A binder of this bacterial MbtH family protein faces a mixed chemical problem: a strand offers backbone hydrogen bonds, tryptophans and a methionine offer nonpolar surface, and a neighboring helix carries positive charge. Here the binder is a nanobody, numbered sequentially rather than by an antibody scheme. All structures and binding effects are computed, not measured, and may be mistaken.

Target: MEQATYIVVKNHEEQYSIWDTAQPVPAGWAEQDCRGSKEQCLAYIRQHWTDMRPASLRAASLRAAMAE

Starting nanobody: QVQLQESGGGLVQAGGSLRLSCAASGGTFDEYAFAWFRQAPGKAREFAAGILSDDGNTDYEDSVKGRFTISRDNAKNTMYLQMNSLKPEDTAVYYCAAFDLVLKPGYSPDDGYKYWGKGTQVTVSS

Predicted structure:
């Protein structure tokens, strides 16, 4: 039966995924304000993840780190 | 787990157009976000364009905005990058990449975009 509850999580690169609430949120991910069905959580992501560039690539510091 | 294969690269004159394809297999296509990255010789890899799953949310790096269009065809499990008004500085290896929208237990996608194609060369001559 469809009993899975998901939460939306966001990583340090400001990228979004959904996570099954049956397990602790993994290290490196922070819970966002959305819990529900898989479809509800994916809809939240579509609404909130609008800048798909990884955060480290947006910052000038990424170029310095990769050039070293 | 999804496998990605790029095609459509080649040599084109400045001002020309090229369409890249990225065929996905081995996964559930609508459970991934997709992106194109590119890497020019001697430079860091950079994001070019991205597209979320099924409602067409897209994002573009400023240097390609208005010239490149990312799209997807879910019936064909294929993502596309239409590149118009090409410039010599667009010369790079173009990589398609996929990001898990459904995070799996016991596994962390440390780099975000976990699945990558082998790349396709685009060369823009004057």
């Amino acid at each position: 039966m469809e009993q899975a509850t998901y939460i939306v999580v966001k990583n340090h690169e400001e990228q979004y995924s959904i996570w099954d609430t049956a397990q602790p949120v993994p290290a490196g991910w922070a819970e966002q304000d959305c819990r529900g069905s898989k479809e509800q959580c994916l809809a939240y992501i579509r609404q909130h993840w609008t800048d798909m560039r990884p955060a480290s690539l947006r910052a000038a510091s990424l170029r310095a780190a990769m050039a070293e | 787990q999804v496998q990605l294969q790029e095609s459509g690269g080649g040599l084109v004159q400045a001002g020309g157009s090229l369409r890249l394809s990225c065929a996905a297999s081995g996964g559930t296509f609508d459970e991934y976000a997709f992106a194109w990255f590119r890497q020019a010789p001697g430079k860091a890899r950079e994001f070019a364009a991205g597209i979320l799953s099924d409602d067409g949310n897209t994002d573009y790096e400023d240097s390609v905005k208005g010239r490149f269009t990312i799209s997807r065809d879910n019936a064909k499990n294929t993502m596309y990058l239409q590149m118009n008004s090409l410039k010599p500085e667009d010369t790079a290896v173009y990589y398609c990449a996929a990001f898990d929208l459904v995070l799996k237990p016991g596994y962390s996608p440390d780099d975000g975009y976990k699945y990558w194609g082998k790349g396709t060369q685009v060369t823009v001559s004057s």

At the outset, the nanobody's CDR3 loop lies along the target strand, with Leu101 and Leu103 bonding to the backbone of target Ile18. CDR2 meets target Arg46, Trp49 and Met52. Each mutant is made from, and compared with, the current lead, initially this design. All replacements are in the binder.

Swapping in aspartate 54 to asparagine, aspartate 55 to glycine, phenylalanine 99 to asparagine and leucine 103 to valine is predicted to leave a weaker binder. No reliable pose emerges. Plausible costs are Asp55's salt bridge to target Arg46 and the packing of both shortened CDR3 residues.

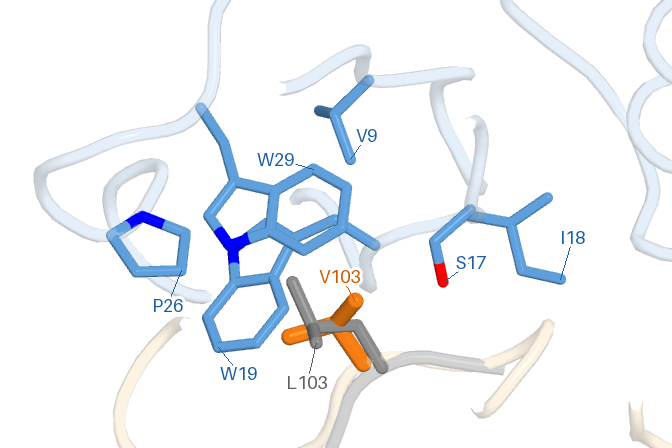
Leucine 103 to valine, old side chain gray and new orange, with target Ser17, Trp19 and Trp29 in blue. In every panel, a dashed line is a polar contact in that particular model; a bond that most other predictions lack is treated as absent in the text.

Changing leucine 52 to tryptophan, aspartate 55 to alanine, leucine 101 to phenylalanine and valine 102 to isoleucine is expected to weaken binding. Both leucines rest against target Trp49 in the lead, so larger rings may crowd it, but the mutant cannot be placed confidently.

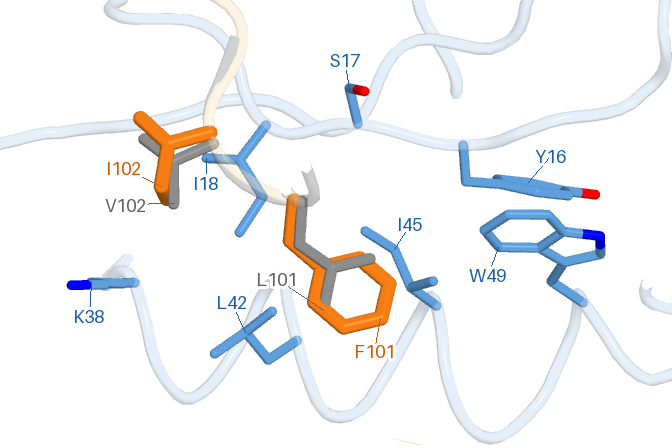
Leucine 101 to phenylalanine and valine 102 to isoleucine, with target Ile18, Leu42 and Trp49.

Phenylalanine 34 to leucine, leucine 101 to phenylalanine, leucine 103 to tyrosine and glycine 112 to proline give a predicted regression from the current lead. Both residues that pair with target Ile18 become aromatic, possibly disturbing that pairing, though the bound geometry is uncertain.

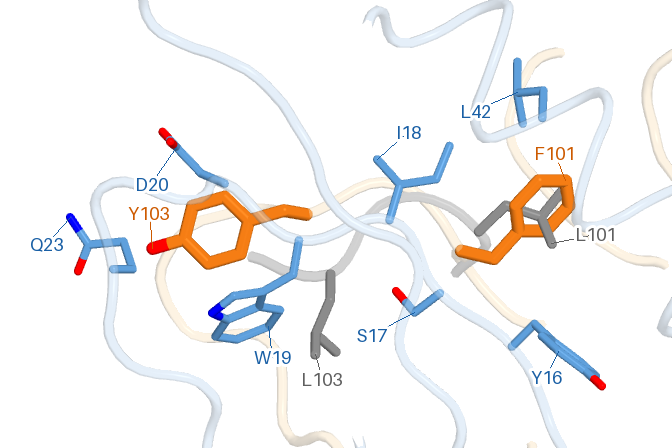
Leucine 103 to tyrosine and leucine 101 to phenylalanine, with target Ile18, Trp19 and Leu42.

Introducing aspartate 100 to glutamate, leucine 103 to tyrosine and tyrosine 113 to histidine leaves a far weaker predicted binder, without a dependable pose. In the lead, Tyr113 bonds to the backbone of target Met52 and lies against target Pro54, a reach the shorter histidine may lack.

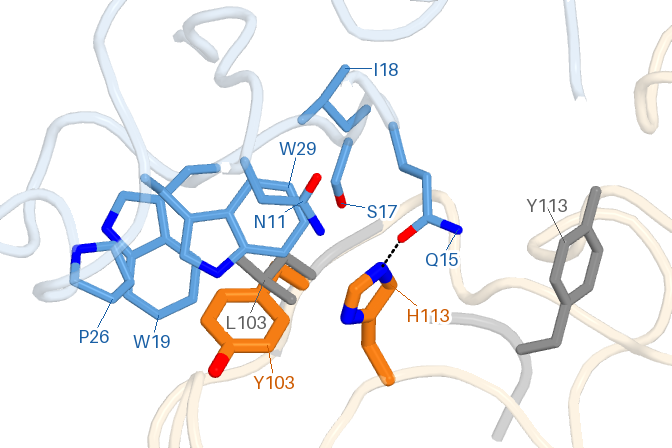
Leucine 103 to tyrosine and tyrosine 113 to histidine, with target Gln15, Trp19 and Trp29.

Glycine 50 to leucine, aspartate 55 to serine and glycine 112 to serine are expected to reduce binding. Leu50 in CDR2 gains packing against target Met52, but framework Phe47 loses it. Ser55 still touches target Arg46, yet being neutral it cannot keep the salt bridge.

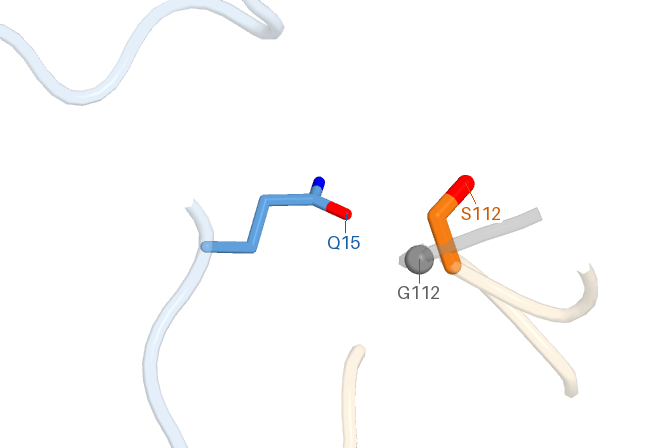
Glycine 112 to serine, with target Gln15.

For glycine 50 to serine, isoleucine 51 to lysine and leucine 103 to valine, the computed result is a step back. With no trustworthy pose, explanations are tentative: lysine puts charge at a formerly nonpolar position, and valine may fall short of target Trp19 and Trp29.

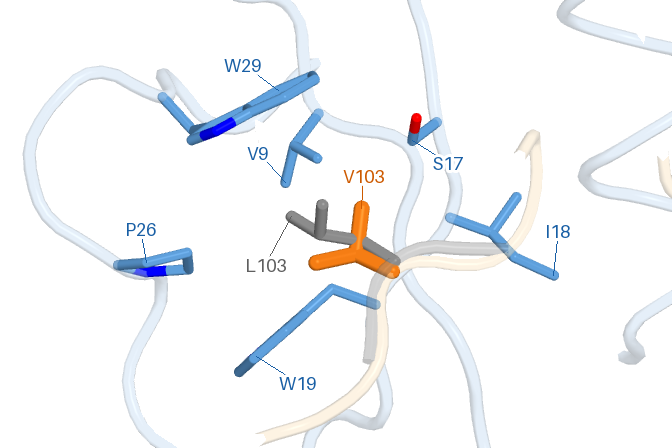
Leucine 103 to valine, with target Ile18, Trp19 and Trp29.

Swapping in glycine 50 to valine, phenylalanine 99 to tryptophan, aspartate 100 to histidine and leucine 103 to isoleucine yields a weaker modelled binder. The CDR3 replacements reshape residues facing target Gln15 through Ile18, but the pose is unresolved and none can be singled out.

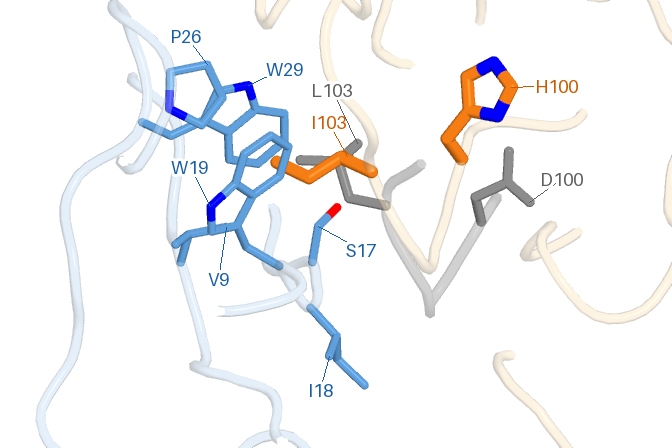
Leucine 103 to isoleucine and aspartate 100 to histidine, with target Ser17, Trp19 and Trp29.

Glycine 50 to alanine, aspartate 54 to serine, leucine 101 to isoleucine and serine 108 to arginine are expected to weaken binding. Ile101 keeps its backbone bond but loses packing with target Leu42 and Trp49, perhaps because it branches nearer the backbone. Binder Ala50 reaches target Met52, while binder Leu52 loses both that methionine and Trp49.

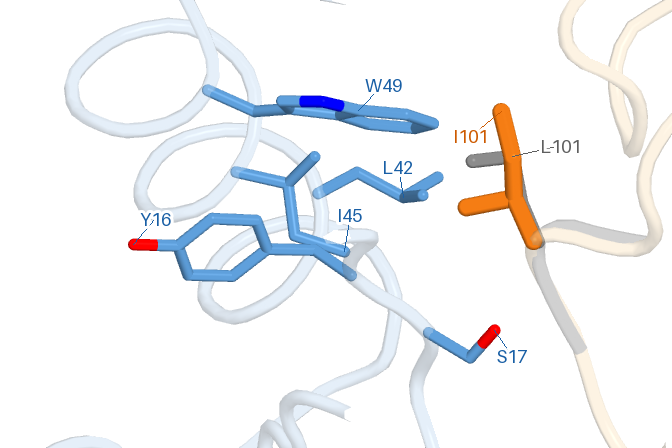
Leucine 101 to isoleucine, with target Leu42, Ile45 and Trp49.

Phenylalanine 99 to histidine, tyrosine 107 to glutamine and aspartate 111 to glycine give a predicted improvement, and this mutant becomes the current lead. His99 keeps a ring against target Gln15 and Trp49 and adds hydrogen bonds to target Ser17 and the Tyr16 backbone. These may outweigh Leu101's lost contact with Trp49. Gly111 also removes a negative charge near target Glu13, so the credit could be shared.

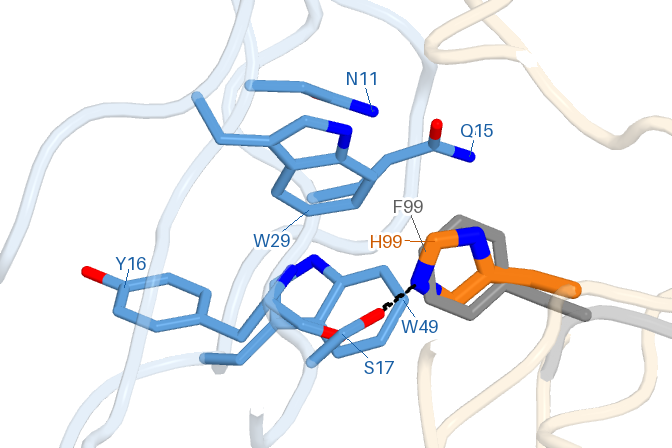
Phenylalanine 99 to histidine, with target Gln15, Tyr16, Ser17 and Trp49.

Introducing leucine 101 to lysine, lysine 104 to leucine and proline 109 to alanine is predicted to leave a weaker binder. Lys101 retains the backbone bond but brings charge beside nonpolar target Leu42, and Ala109 only grazes target Trp29, where proline packs. Either could be costly.

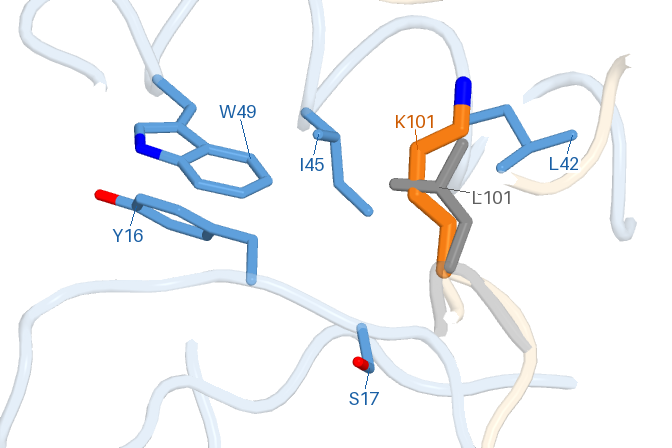
Leucine 101 to lysine, with target Leu42, Ile45 and Trp49.

Leucine 52 to isoleucine, aspartate 55 to glycine and aspartate 100 to proline are expected to improve binding, and all are carried forward. Ile52 trades target Ile45 for Met52 while keeping Arg46 and Trp49. Asp55 has no persistent contact by this stage, so its removal probably costs little. Pro100 preserves the backbone bond to target Ser17 and may stiffen CDR3.

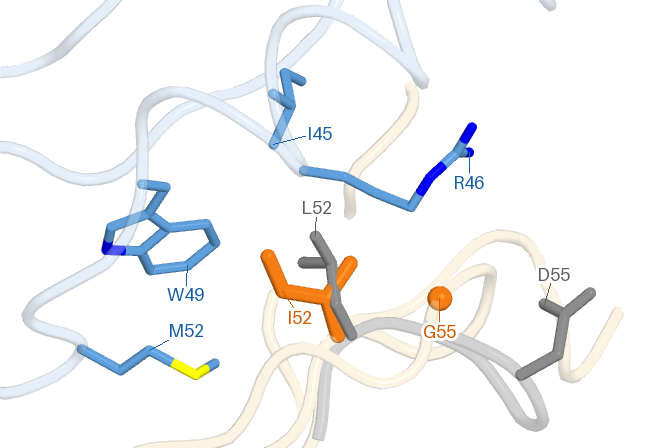
Leucine 52 to isoleucine and aspartate 55 to glycine, with target Arg46, Trp49 and Met52.

Aspartate 54 to alanine, glycine 55 to lysine and leucine 103 to tryptophan produce a large predicted regression. Trp103 keeps leucine's contacts and adds a hydrogen bond to target Ser17, while neither CDR2 position steadily engages the target. The contacts do not explain the loss.

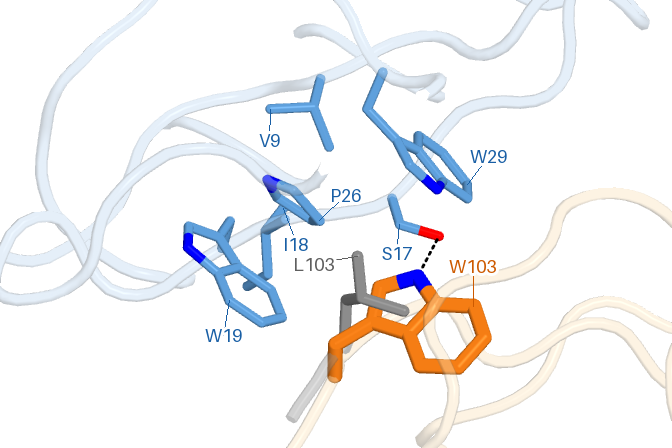
Leucine 103 to tryptophan, with target Ser17, Trp19 and Trp29.

Swapping in glutamate 31 to aspartate, asparagine 57 to glycine and histidine 99 to tyrosine leaves a much weaker modelled binder. Asp31 in CDR1 retains the salt bridge to target Lys38, and Tyr99 retains histidine's hydrogen bonds. Gly57 gives up a bond to the target Arg46 backbone, and binder Ala33 loses target Trp49, possibly because the larger ring shifts the fit.

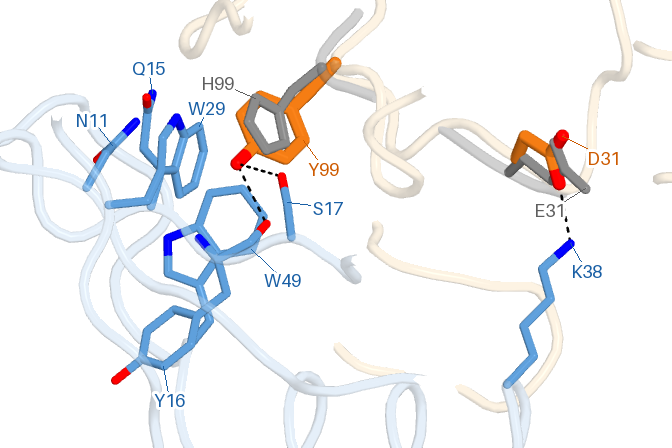
Histidine 99 to tyrosine and glutamate 31 to aspartate, with target Tyr16, Lys38 and Trp49.

Threonine 58 to isoleucine, proline 100 to phenylalanine and leucine 103 to phenylalanine are expected to weaken binding greatly. Backbone bonds to target Ser17 and Ile18 survive, as does packing against its Trp19 and Trp29. The contacts reveal no cause, although lost loop rigidity or crowding is conceivable.

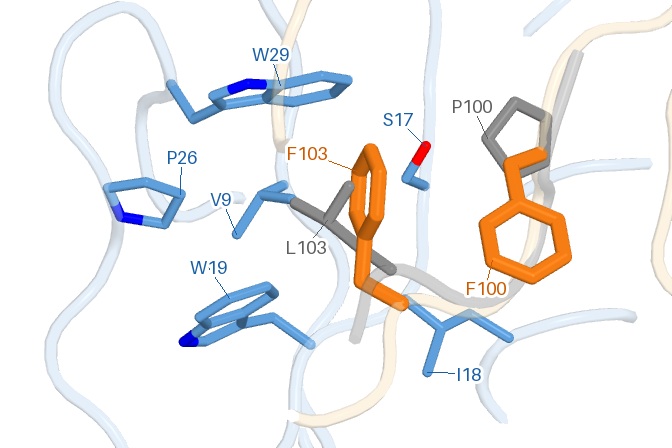
Leucine 103 and proline 100, each to phenylalanine, with target Ser17, Trp19 and Trp29.

Isoleucine 52 to alanine, lysine 104 to phenylalanine and glycine 106 to isoleucine bring a steep computed decline from the current lead. Ala52 loses target Arg46 and Trp49 and merely brushes Met52. This seems the likeliest cause, since the other positions have little contact before or after.

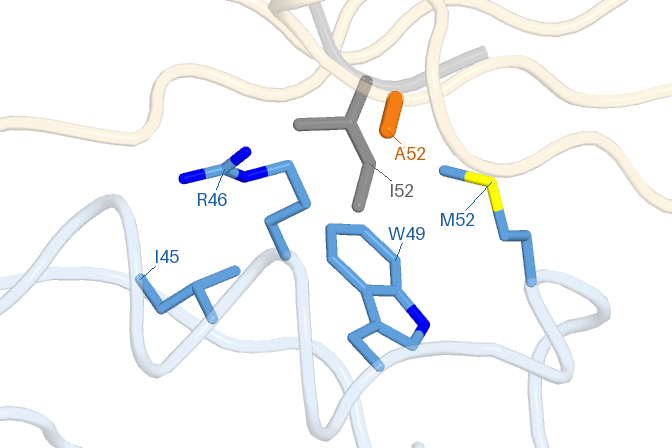
Isoleucine 52 to alanine, with target Arg46, Trp49 and Met52.

Introducing serine 53 to aspartate, asparagine 57 to glycine, proline 109 to threonine and lysine 114 to alanine gives a stronger predicted binder, which becomes the current lead. Where serine has no steady partner, Asp53 forms a salt bridge with target Arg46. This plausibly offsets losing Asn57's hydrogen bond and the bridge from binder Glu31 to target Lys38. Thr109 maintains packing against target Trp29.

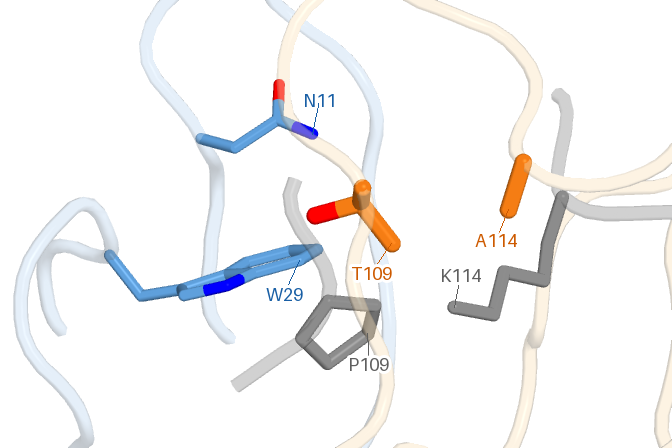
Proline 109 to threonine and lysine 114 to alanine, with target Asn11 and Trp29.

Aspartate 59 to arginine, histidine 99 to methionine and tyrosine 113 to methionine are expected to weaken binding sharply. Arg59 removes a like-charge pairing with target Asp51 and finds new backbone partners. However, the bonds from positions 59 and 113 to the target Met52 backbone vanish, along with His99's hydrogen bonds, apparently a poor exchange.

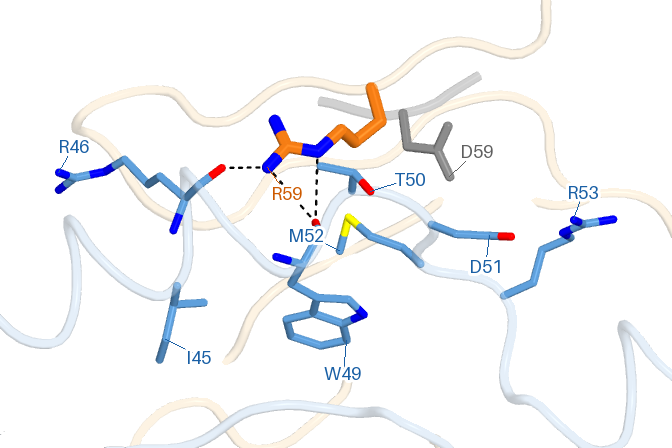
Aspartate 59 to arginine, with target Arg46, Trp49, Asp51 and Met52.

Isoleucine 52 to leucine, glycine 55 to lysine and aspartate 59 to leucine give a predicted regression. Leu52 loses packing with target Met52, and Leu59 loses the hydrogen bond to its backbone. Lys55 bridges to target Glu39 but approaches target Arg46, where repulsion may cancel the benefit.

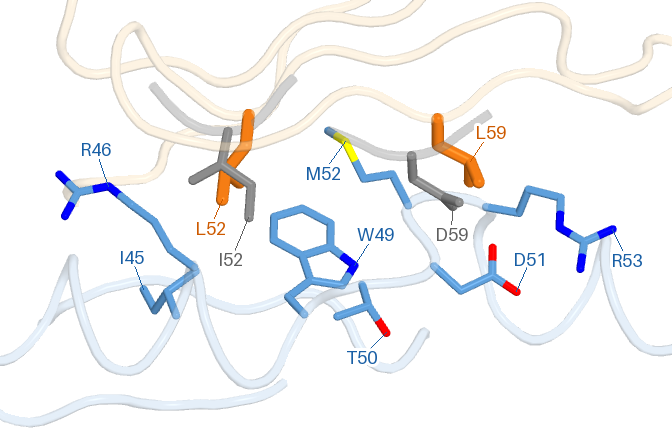
Isoleucine 52 and aspartate 59, each to leucine, with target Arg46, Asp51 and Met52.

The best design combines Ile52, Asp53, Gly55 and Gly57 in CDR2 with His99, Pro100, Gln107, Thr109, Gly111 and Ala114 in CDR3. It is predicted to bind far better than the start, with moderate confidence in the modelled interface.

Final nanobody: QVQLQESGGGLVQAGGSLRLSCAASGGTFDEYAFAWFRQAPGKAREFAAGIIDDGGGTDYEDSVKGRFTISRDNAKNTMYLQMNSLKPEDTAVYYCAAHPLVLKPGQSTDGGYAYWGKGTQVTVSS

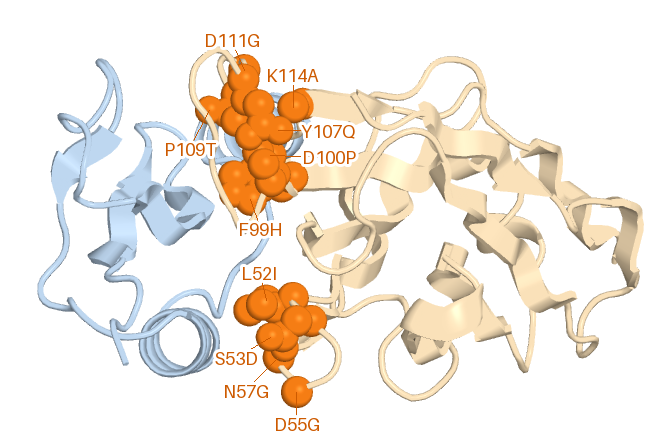
The final complex, target pale blue and binder pale orange, with side chains that differ from the start as orange spheres.

Along the target strand, the predictions favor a compact hydrogen-bonding ring at binder position 99, proline at 100, and leucines at 101 and 103 that pair with the backbone of target Ile18. In CDR2 they favor a branched nonpolar residue at 52 against target Trp49 and Met52, and a carboxylate within reach of target Arg46. Binder Asp59 and Tyr113 hold the target Met52 backbone, while framework Phe37 and Phe47 cover the adjoining surface.

The predictions disfavor truncating position 52, enlarging Gly50, putting lysine at 55 or 101, and surrendering the bonds to target Met52. Every mutant that replaces Leu103, whether with a smaller, isomeric or aromatic residue, also fares worse. Because the replacements always come in groups, each of these preferences remains an inference.